Interviewer: The target is an exonuclease domain-containing protein from Amniota, and the starting design is an 89-residue minibinder.

Target: MPLNTDFMCFWWGGDSLLQSGLTKAVKESTVTLQQAEYEFLSFVRQQTPPGLCPLAGNSVHADKKFLDKYMPQFMKHLHYRIIDVSTVKELCRRWYPEEYEFAPKKAASHRALDDISESIRELQFYRNNIFKKKTDEKKRKIMENGENEKTVS

Starting design: SMAKSVGRKDLGFLRRAAKYSKLSKKSKKALKSLADKLEELIENFPDDASEEEEVAMLLRVQTILWRGIQILQRAGVDEETIRKLLNAQ

Structure prediction before any mutation:
């Protein structure tokens, strides 16, 4: 679930207990926290190519601020961009309100892994039901139109 | 301690996952090895740990949990079954 999806990203759930503890611990330079991050990053490196997987989740821009500050070696392994499902949700709510009403509803949950799973299902809904499917012919037409727009003015 | 409480819940998950009948012997052994590592980590964790030690423990527990979930995913266990294993009493 956290690492093995067809989105090629690293899914992060908002674990407020871990985040609040990281905030307190950053003021104490210790080997213990650095070693825990190293072990975590060792796992992440085994699962993701360096620099290619963005951080993903709901409202993940806030989590990124904490992770950039408190787990910088882990964040250096990820792509610098994020996939914030809350942004995609807001666009779909505004542009496709009828389709949006069929989106999976958020369950009341306090576990980070449940939040990750719901975020994955939500983004899959948008890709499968709102975004157009790709075809080789549509790709070719898009490329041709982009090349033809360069000369007029 | 908060870290020990979280660790014990995740230990229960790993032990249940290691007994899941549809897994290969190799996958069951790997899950049991993760559970044994987590159990040792919990047993060695001091009752008077500092807040930083609690946070480091939480991160280590989370890493072990994610390794266990990955084993299940690579073995083809569906999300619904993983959730049931996570939330079983």
């Amino acid at each position: 679930m956290p690492l093995n999806t067809d989105f090629m990203c690293f899914w992060w759930g908002g674990d407020s207990l871990l985040q609040s503890g990281l905030t307190k611990a950053v003021k104490e330079s210790t080997v213990t926290l650095q070693q825990a991050e190293y072990e975590f990053l060792s796992f992440v490196r085994q699962q993701t190519p360096p620099g290619l997987c963005p951080l993903a989740g709901n409202s993940v821009h806030a989590d990124k601020k904490f992770l950039d500050k408190y787990m910088p070696q882990f964040m250096k392994h990820l792509h610098y961009r994020i996939i914030d499902v809350s942004t995609v949700k807001e666009l779909c709510r505004r542009w496709y309100p009828e389709e949006y009403e069929f989106a999976p509803k958020k369950a009341a949950s306090h576990r980070a892994l449940d939040d990750i799973s719901e975020s994955i299902r939500e983004l899959q809904f948008y890709r499968n039901n709102i975004f157009k499917k790709k075809t080789d012919e549509k790709k070719r037409k898009i490329m041709e139109n982009g090349e033809n727009e360069k000369t007029v003015s | 301690s908060m870290a020990k409480s979280v660790g014990r819940k995740d230990l229960g998950f790993l032990r249940r996952a290691a007994k899941y009948s549809k897994l290969s012997k190799k996958s069951k052994k790997a899950l049991k090895s993760l559970a044994d590592k987590l159990e040792e980590l919990i047993e060695n964790f001091p009752d008077d740990a500092s807040e930083e030690e609690e946070v480091a423990m939480l991160l280590r527990v989370q890493t072990i949990l994610w390794r266990g979930i990955q084993i299940l995913q690579r073995a083809g266990v569906d999300e619904e079954t993983i959730r049931k294993l996570l939330n079983a009493q």

How does the binder sit?

Designer: Its third helix lies across target Leu22, Ala36, Phe40 and Phe43. Its fourth meets target Leu113, Ser117 and Arg121, and its first reaches target Leu17 and Arg111. All structures and binding outcomes here are computed, not measured. Each step mutates the parent, the best binder so far.

Interviewer: Does p.Leu58Lys + p.Arg60Lys improve binding?

Designer: In helix 3, Leu58 touches target Leu17, while Arg60 rests on target Ala36 and forms a salt bridge with Glu39. The prediction is a regression. No reliable pose emerges. Charging a hydrophobic contact may hurt, as may shortening the bridging side chain.

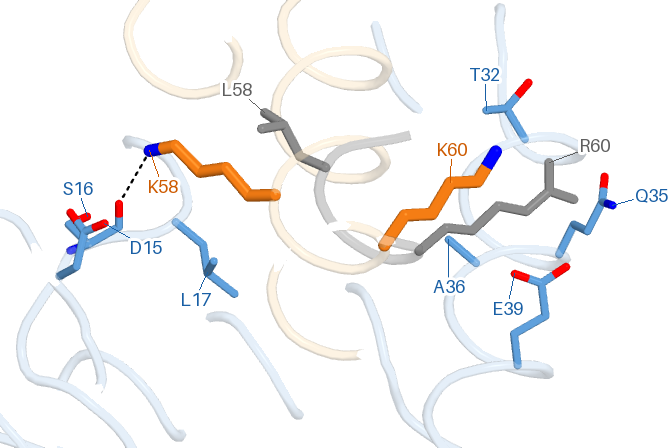
p.Leu58Lys + p.Arg60Lys near target Leu17, Ala36 and Glu39, with old side chains gray, new ones orange and target residues blue. Dashes in these pictures mark polar contacts in a single prediction; a bond that most other predictions lack is treated as absent in the text.

Interviewer: Would I regret ordering p.Glu52Met + p.Arg60Glu?

Designer: Glu52, early in helix 3, hydrogen-bonds to target Thr30, and Arg60 pairs with target Glu39. You probably would, as predicted binding gets far worse. The placement is uncertain, but methionine cannot replace that hydrogen bond, and glutamate could repel Glu39.

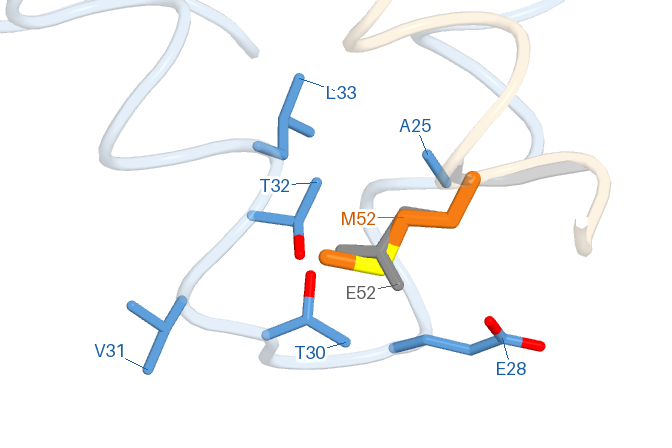
p.Glu52Met, laid onto the parent's pose, near target Glu28 and Thr30.

Interviewer: Tell me whether p.Glu51Trp + p.Val55Tyr improves affinity.

Designer: In helix 3, Glu51 forms a salt bridge with target Lys24, and Val55 sits against target Gly21 and Leu22. Predicted affinity drops sharply. Without a dependable pose, I can only suspect that the bulky rings crowd this end of the helix.

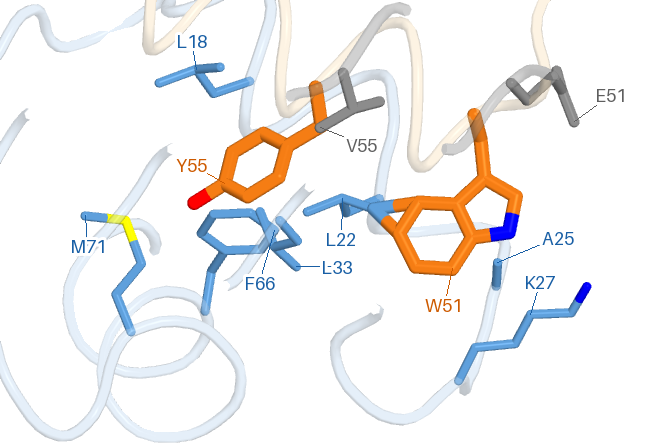
p.Glu51Trp + p.Val55Tyr near target Leu22, Ala25 and Phe66.

Interviewer: Following p.Glu51Ser + p.Ile69Val, how does the binder compare with the parent?

Designer: Glu51 pairs with target Lys24, and Ile69, late in helix 3, touches target Met1 and Leu113. Modelled binding is comparable, so the parent stays. Ser51 hydrogen-bonds to Lys24, and Val69 keeps Leu113 but loses Met1. The salt bridge seems dispensable, though contacts also shift elsewhere.

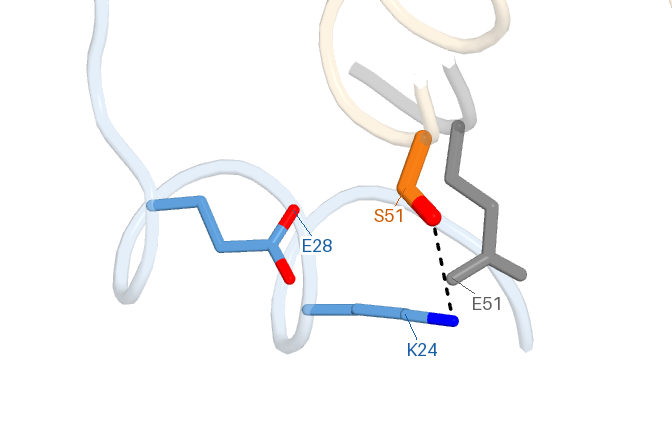
p.Glu51Ser beside target Lys24 and Glu28.

Interviewer: Is p.Glu52Lys + p.Glu79Arg expected to enhance or reduce affinity?

Designer: Glu52 bonds to target Thr30. Glu79, in helix 4, hydrogen-bonds to target Ser117 and pairs with Arg121. Affinity is expected to fall steeply. No clear arrangement emerges, but both charges are reversed, and Arg79 might repel the target's Arg121.

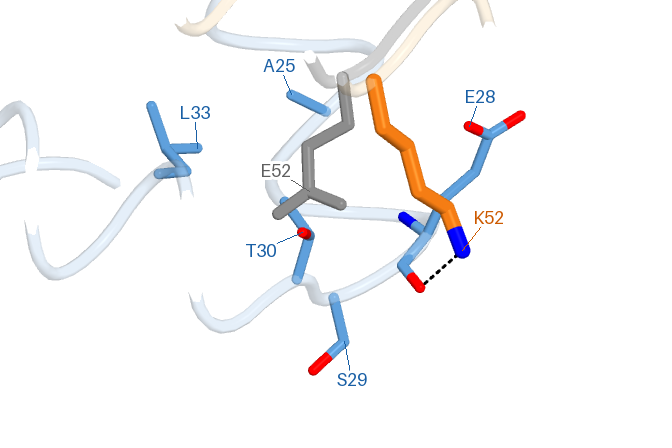
p.Glu52Lys near target Glu28, Ser29 and Thr30.

Interviewer: Is p.Glu52Arg + p.Leu65Phe an improvement?

Designer: Glu52 holds target Thr30, while Leu65 in helix 3 only grazes target Arg111. It is a large predicted regression. The binder has no settled position, so contacts cannot tell us whether the reversed charge or the added ring is responsible.

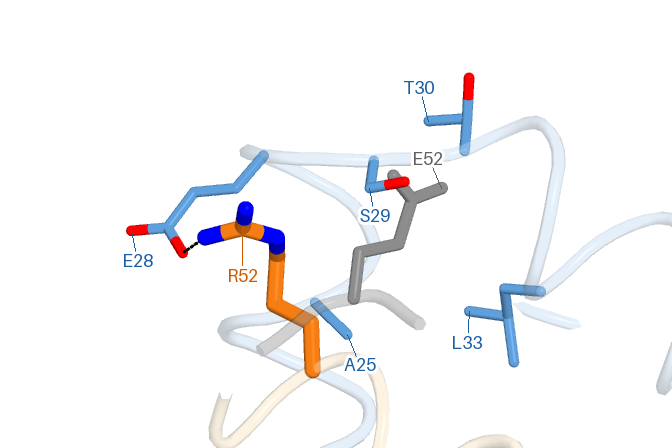
p.Glu52Arg near target Ala25, Glu28 and Thr30.

Interviewer: Is p.Leu86Tyr something I'd regret ordering?

Designer: Leu86, in helix 4, leans on target Leu113. No, predicted binding improves, and this becomes the parent. Tyr86 lies against target Arg111, Leu113 and Asp114, with a backbone hydrogen bond to Arg111 and a hydrogen bond to Leu113's backbone. Binder Asn87 also gains a bond to Asp114. Tyrosine probably suits this mixed surface by combining a broad ring with a polar group.

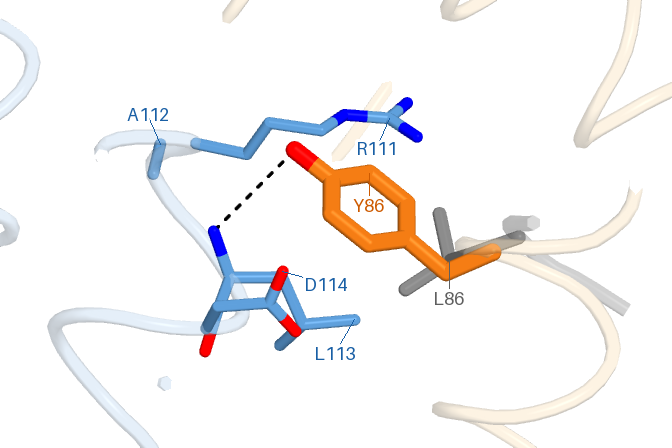
p.Leu86Tyr beside target Arg111, Ala112, Leu113 and Asp114.

Interviewer: Can you say whether p.Glu52Gln + p.Arg60Leu improves affinity?

Designer: Glu52 still bonds to target Thr30, and Arg60 meets target Ala36 and Glu39. Computed affinity drops a long way. There is no trustworthy pose, but both mutations remove a charge, and leucine cannot form the salt bridge.

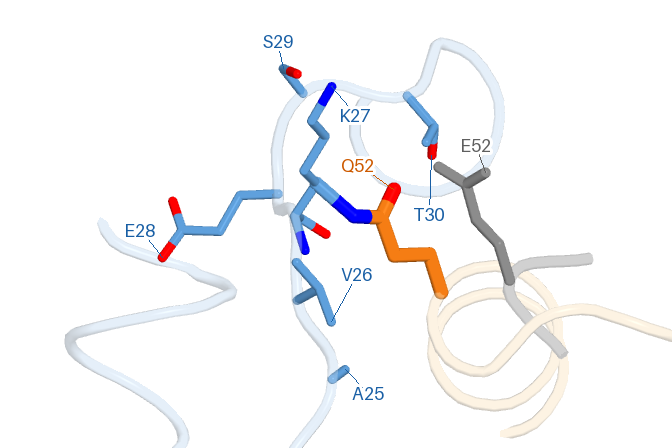
p.Glu52Gln beside the target stretch from Ala25 to Thr30.

Interviewer: How does p.Gln62Val + p.Glu79Ser compare with the parent?

Designer: Gln62, midway along helix 3, brushes target Trp12 and Leu18, and Glu79 engages target Ser117 and Arg121. The variant is predicted to bind far worse. Its placement is unresolved. Losing the attraction to Arg121 could contribute, as could valine's poor fit to helices.

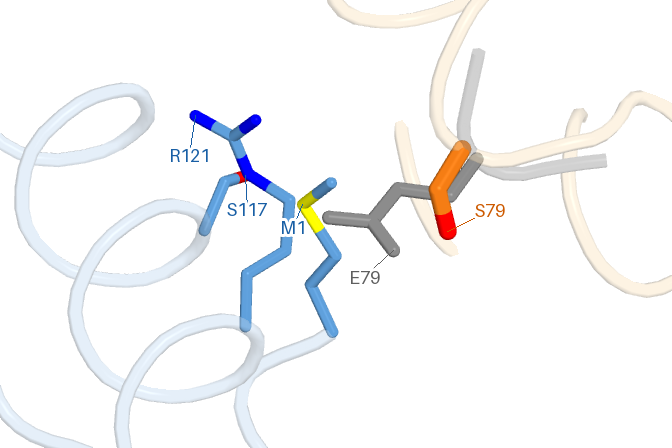
p.Glu79Ser near target Met1, Ser117 and Arg121.

Interviewer: Should p.Met2Val + p.Glu52Lys enhance affinity or reduce it?

Designer: Met2, in helix 1, touches target Leu17, and Glu52 bonds to target Thr30. A large reduction is expected. Val2 makes no lasting contact, Lys52 touches Thr30 without the hydrogen bond, and binder Tyr86 loses its backbone bond to target Arg111. Position 52 may need a hydrogen-bond acceptor, which lysine's side chain lacks.

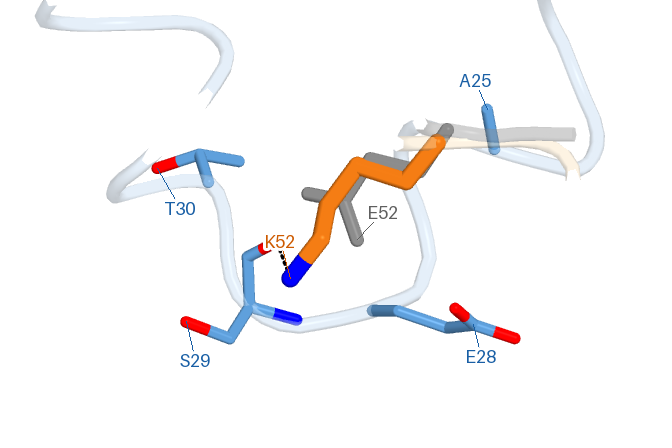
p.Glu52Lys near target Ala25, Glu28 and Thr30.

Interviewer: Does p.Arg83Tyr + p.Asn87Glu represent an improvement?

Designer: Both lie in helix 4. Arg83 pairs with target Asp114 and touches Ser117 and the similarly charged Arg121, while Asn87 hydrogen-bonds to Asp114. The prediction is a regression. Tyr83 merely rests against Asp114, Glu87 has no stable partner, and binder Leu59, Thr63 and Tyr86 lose contacts. Removing a positive charge and adding a negative one near that aspartate is plausibly unfavorable.

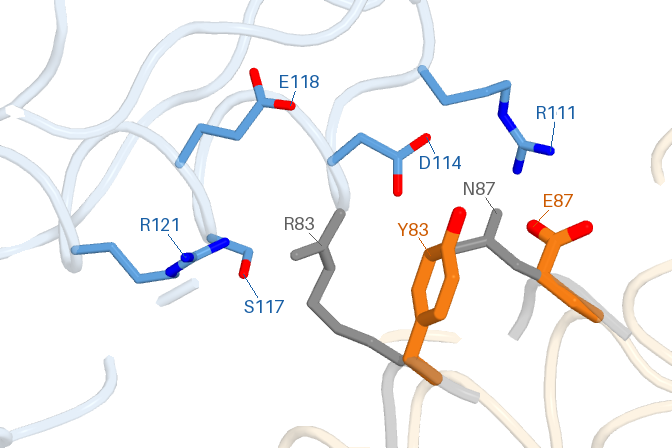
p.Arg83Tyr + p.Asn87Glu near target Asp114, Ser117 and Arg121.

Interviewer: Would I regret ordering p.Arg60Ile?

Designer: Arg60 lies over target Ala36 and bridges to Glu39. Probably, since modelled binding gets far worse. No pose is convincing, but this mutation comes alone, so position 60 itself matters. Every replacement tried, even lysine alongside another mutation, is consistent with a need for arginine's reach as well as its charge.

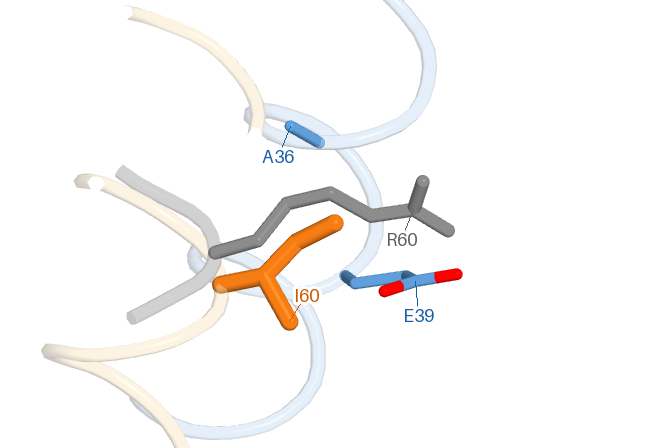
p.Arg60Ile beside target Ala36 and Glu39.

Interviewer: Tell me whether p.Met2Glu + p.Glu79Ser raises affinity.

Designer: Met2 contacts target Leu17, and Glu79 holds target Ser117 and Arg121. Predicted affinity drops. Glu2 still reaches Leu17, but Ser79 has no consistent contact. The lost polar bonds may outweigh some new packing along helix 3, although neither mutation is tested alone.

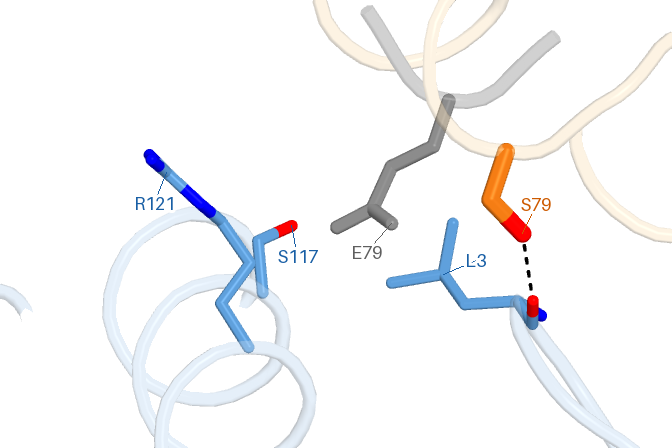
p.Glu79Ser near target Leu3, Ser117 and Arg121.

Interviewer: After p.Trp66Met + p.Arg83Leu, how does binding compare?

Designer: Trp66, in helix 3, sits against target Phe40, Phe43 and Ile116. Arg83 pairs with target Asp114 but lies close to the positive Arg121. The variant is predicted to bind better and becomes the parent. Met66 touches target Met1, Phe40 and Phe43, while Leu83 meets target Leu113 and Ser117. Flexible methionine may fit the aromatic patch more easily, and leucine may relieve charge repulsion. Either could explain the gain.

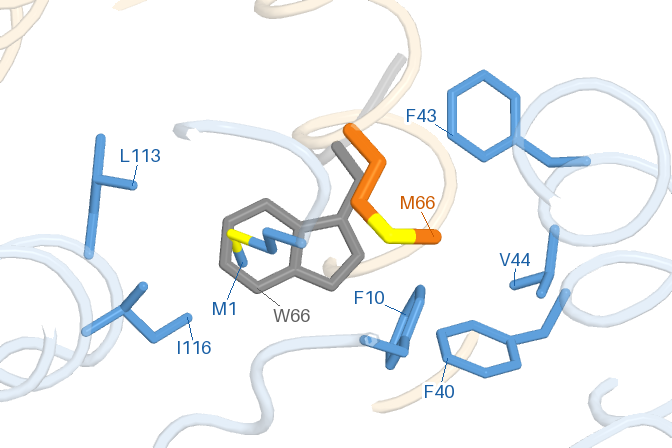
p.Trp66Met among target Met1, Phe40, Phe43 and Ile116.

Interviewer: Is p.Met66Arg expected to be enhancing or reducing?

Designer: Met66 nestles among target Met1, Phe40 and Phe43. It is expected to be strongly reducing. The pose is indeterminate, but burying a charge in a greasy patch that accepts tryptophan and methionine is probably costly.

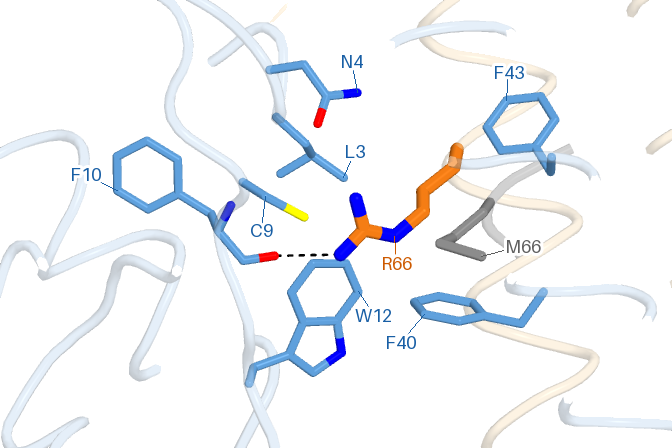
p.Met66Arg near target Phe10, Trp12, Phe40 and Phe43.

Interviewer: Does p.Glu52Gln + p.Leu83Arg improve on the parent?

Designer: Glu52 hydrogen-bonds to target Thr30, including its backbone, and Leu83 touches target Leu113 and Ser117. No, the computed result is a regression. Gln52 bonds to the backbone of target Glu28 instead, Arg83 is back beside target Arg121, and binder Tyr86 loses its backbone bond to target Arg111. Renewed repulsion and an altered grip on the loop could both contribute.

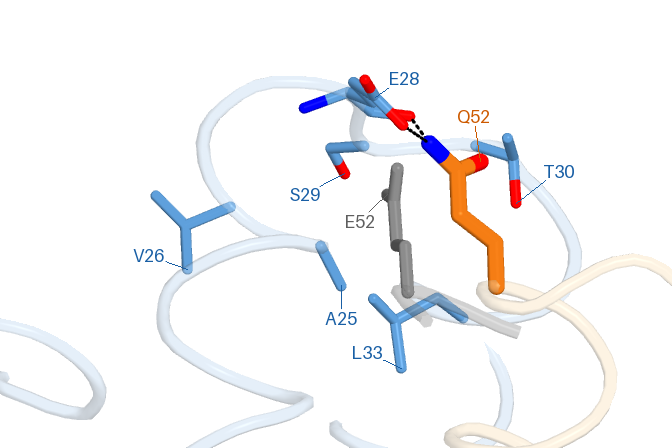
p.Glu52Gln near target Val26, Glu28 and Thr30.

Interviewer: Would I regret ordering p.Glu51Pro + p.Gln70Val?

Designer: At opposite ends of helix 3, Glu51 now touches target Ala25, and Gln70 touches target Phe43. No, predicted binding improves greatly, and both mutations are kept. Pro51 contacts target Ala25 and Val26, and Val70 stays on Phe43. Binder Glu52 gains bonds to the backbone of target Lys27 and Glu28, though binder Met2 and Leu58 lose contacts. Proline may steady the helix's start, and valine may suit the aromatic ring, but their effects are not separated.

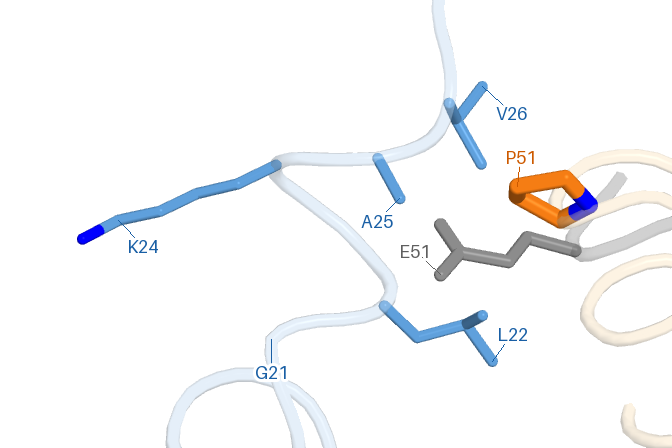
p.Glu51Pro near target Lys24, Ala25 and Val26.

Interviewer: Which design is best overall?

Designer: The one carrying p.Glu51Pro + p.Trp66Met + p.Gln70Val + p.Arg83Leu + p.Leu86Tyr. It is predicted to bind far better than the starting design, with a confidently modelled interface.

Final design: SMAKSVGRKDLGFLRRAAKYSKLSKKSKKALKSLADKLEELIENFPDDASPEEEVAMLLRVQTILMRGIVILQRAGVDEETILKLYNAQ

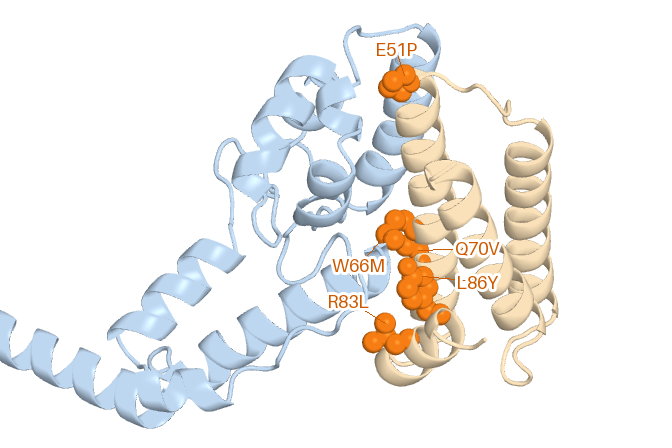
The final complex, with the target pale blue, the binder pale orange and side chains that differ from the start as orange spheres.

Interviewer: What does this target want from a binder?

Designer: The predictions favor a hydrophobic face on helix 3, with binder Leu59, Met66 and Val70 covering the area around target Phe40 and Phe43. Polar anchors accompany it: binder Arg60 for target Glu39, binder Glu52 for the target loop from Lys27 to Thr30, and binder Glu79 for target Ser117 and Arg121. The evidence for Arg60 is the most direct, because those glutamates only change alongside other mutations.

They also favor tyrosine at binder position 86, for packing and hydrogen bonding around target Leu113. Proline at 51 with valine at 70, and methionine at 66 with leucine at 83, are supported as pairs. They argue against arginine at 66 and against replacing the anchors. More tentatively, they disfavor bulky rings at 51 and 55 together, a positive charge beside target Arg121, and a negative one beside target Asp114.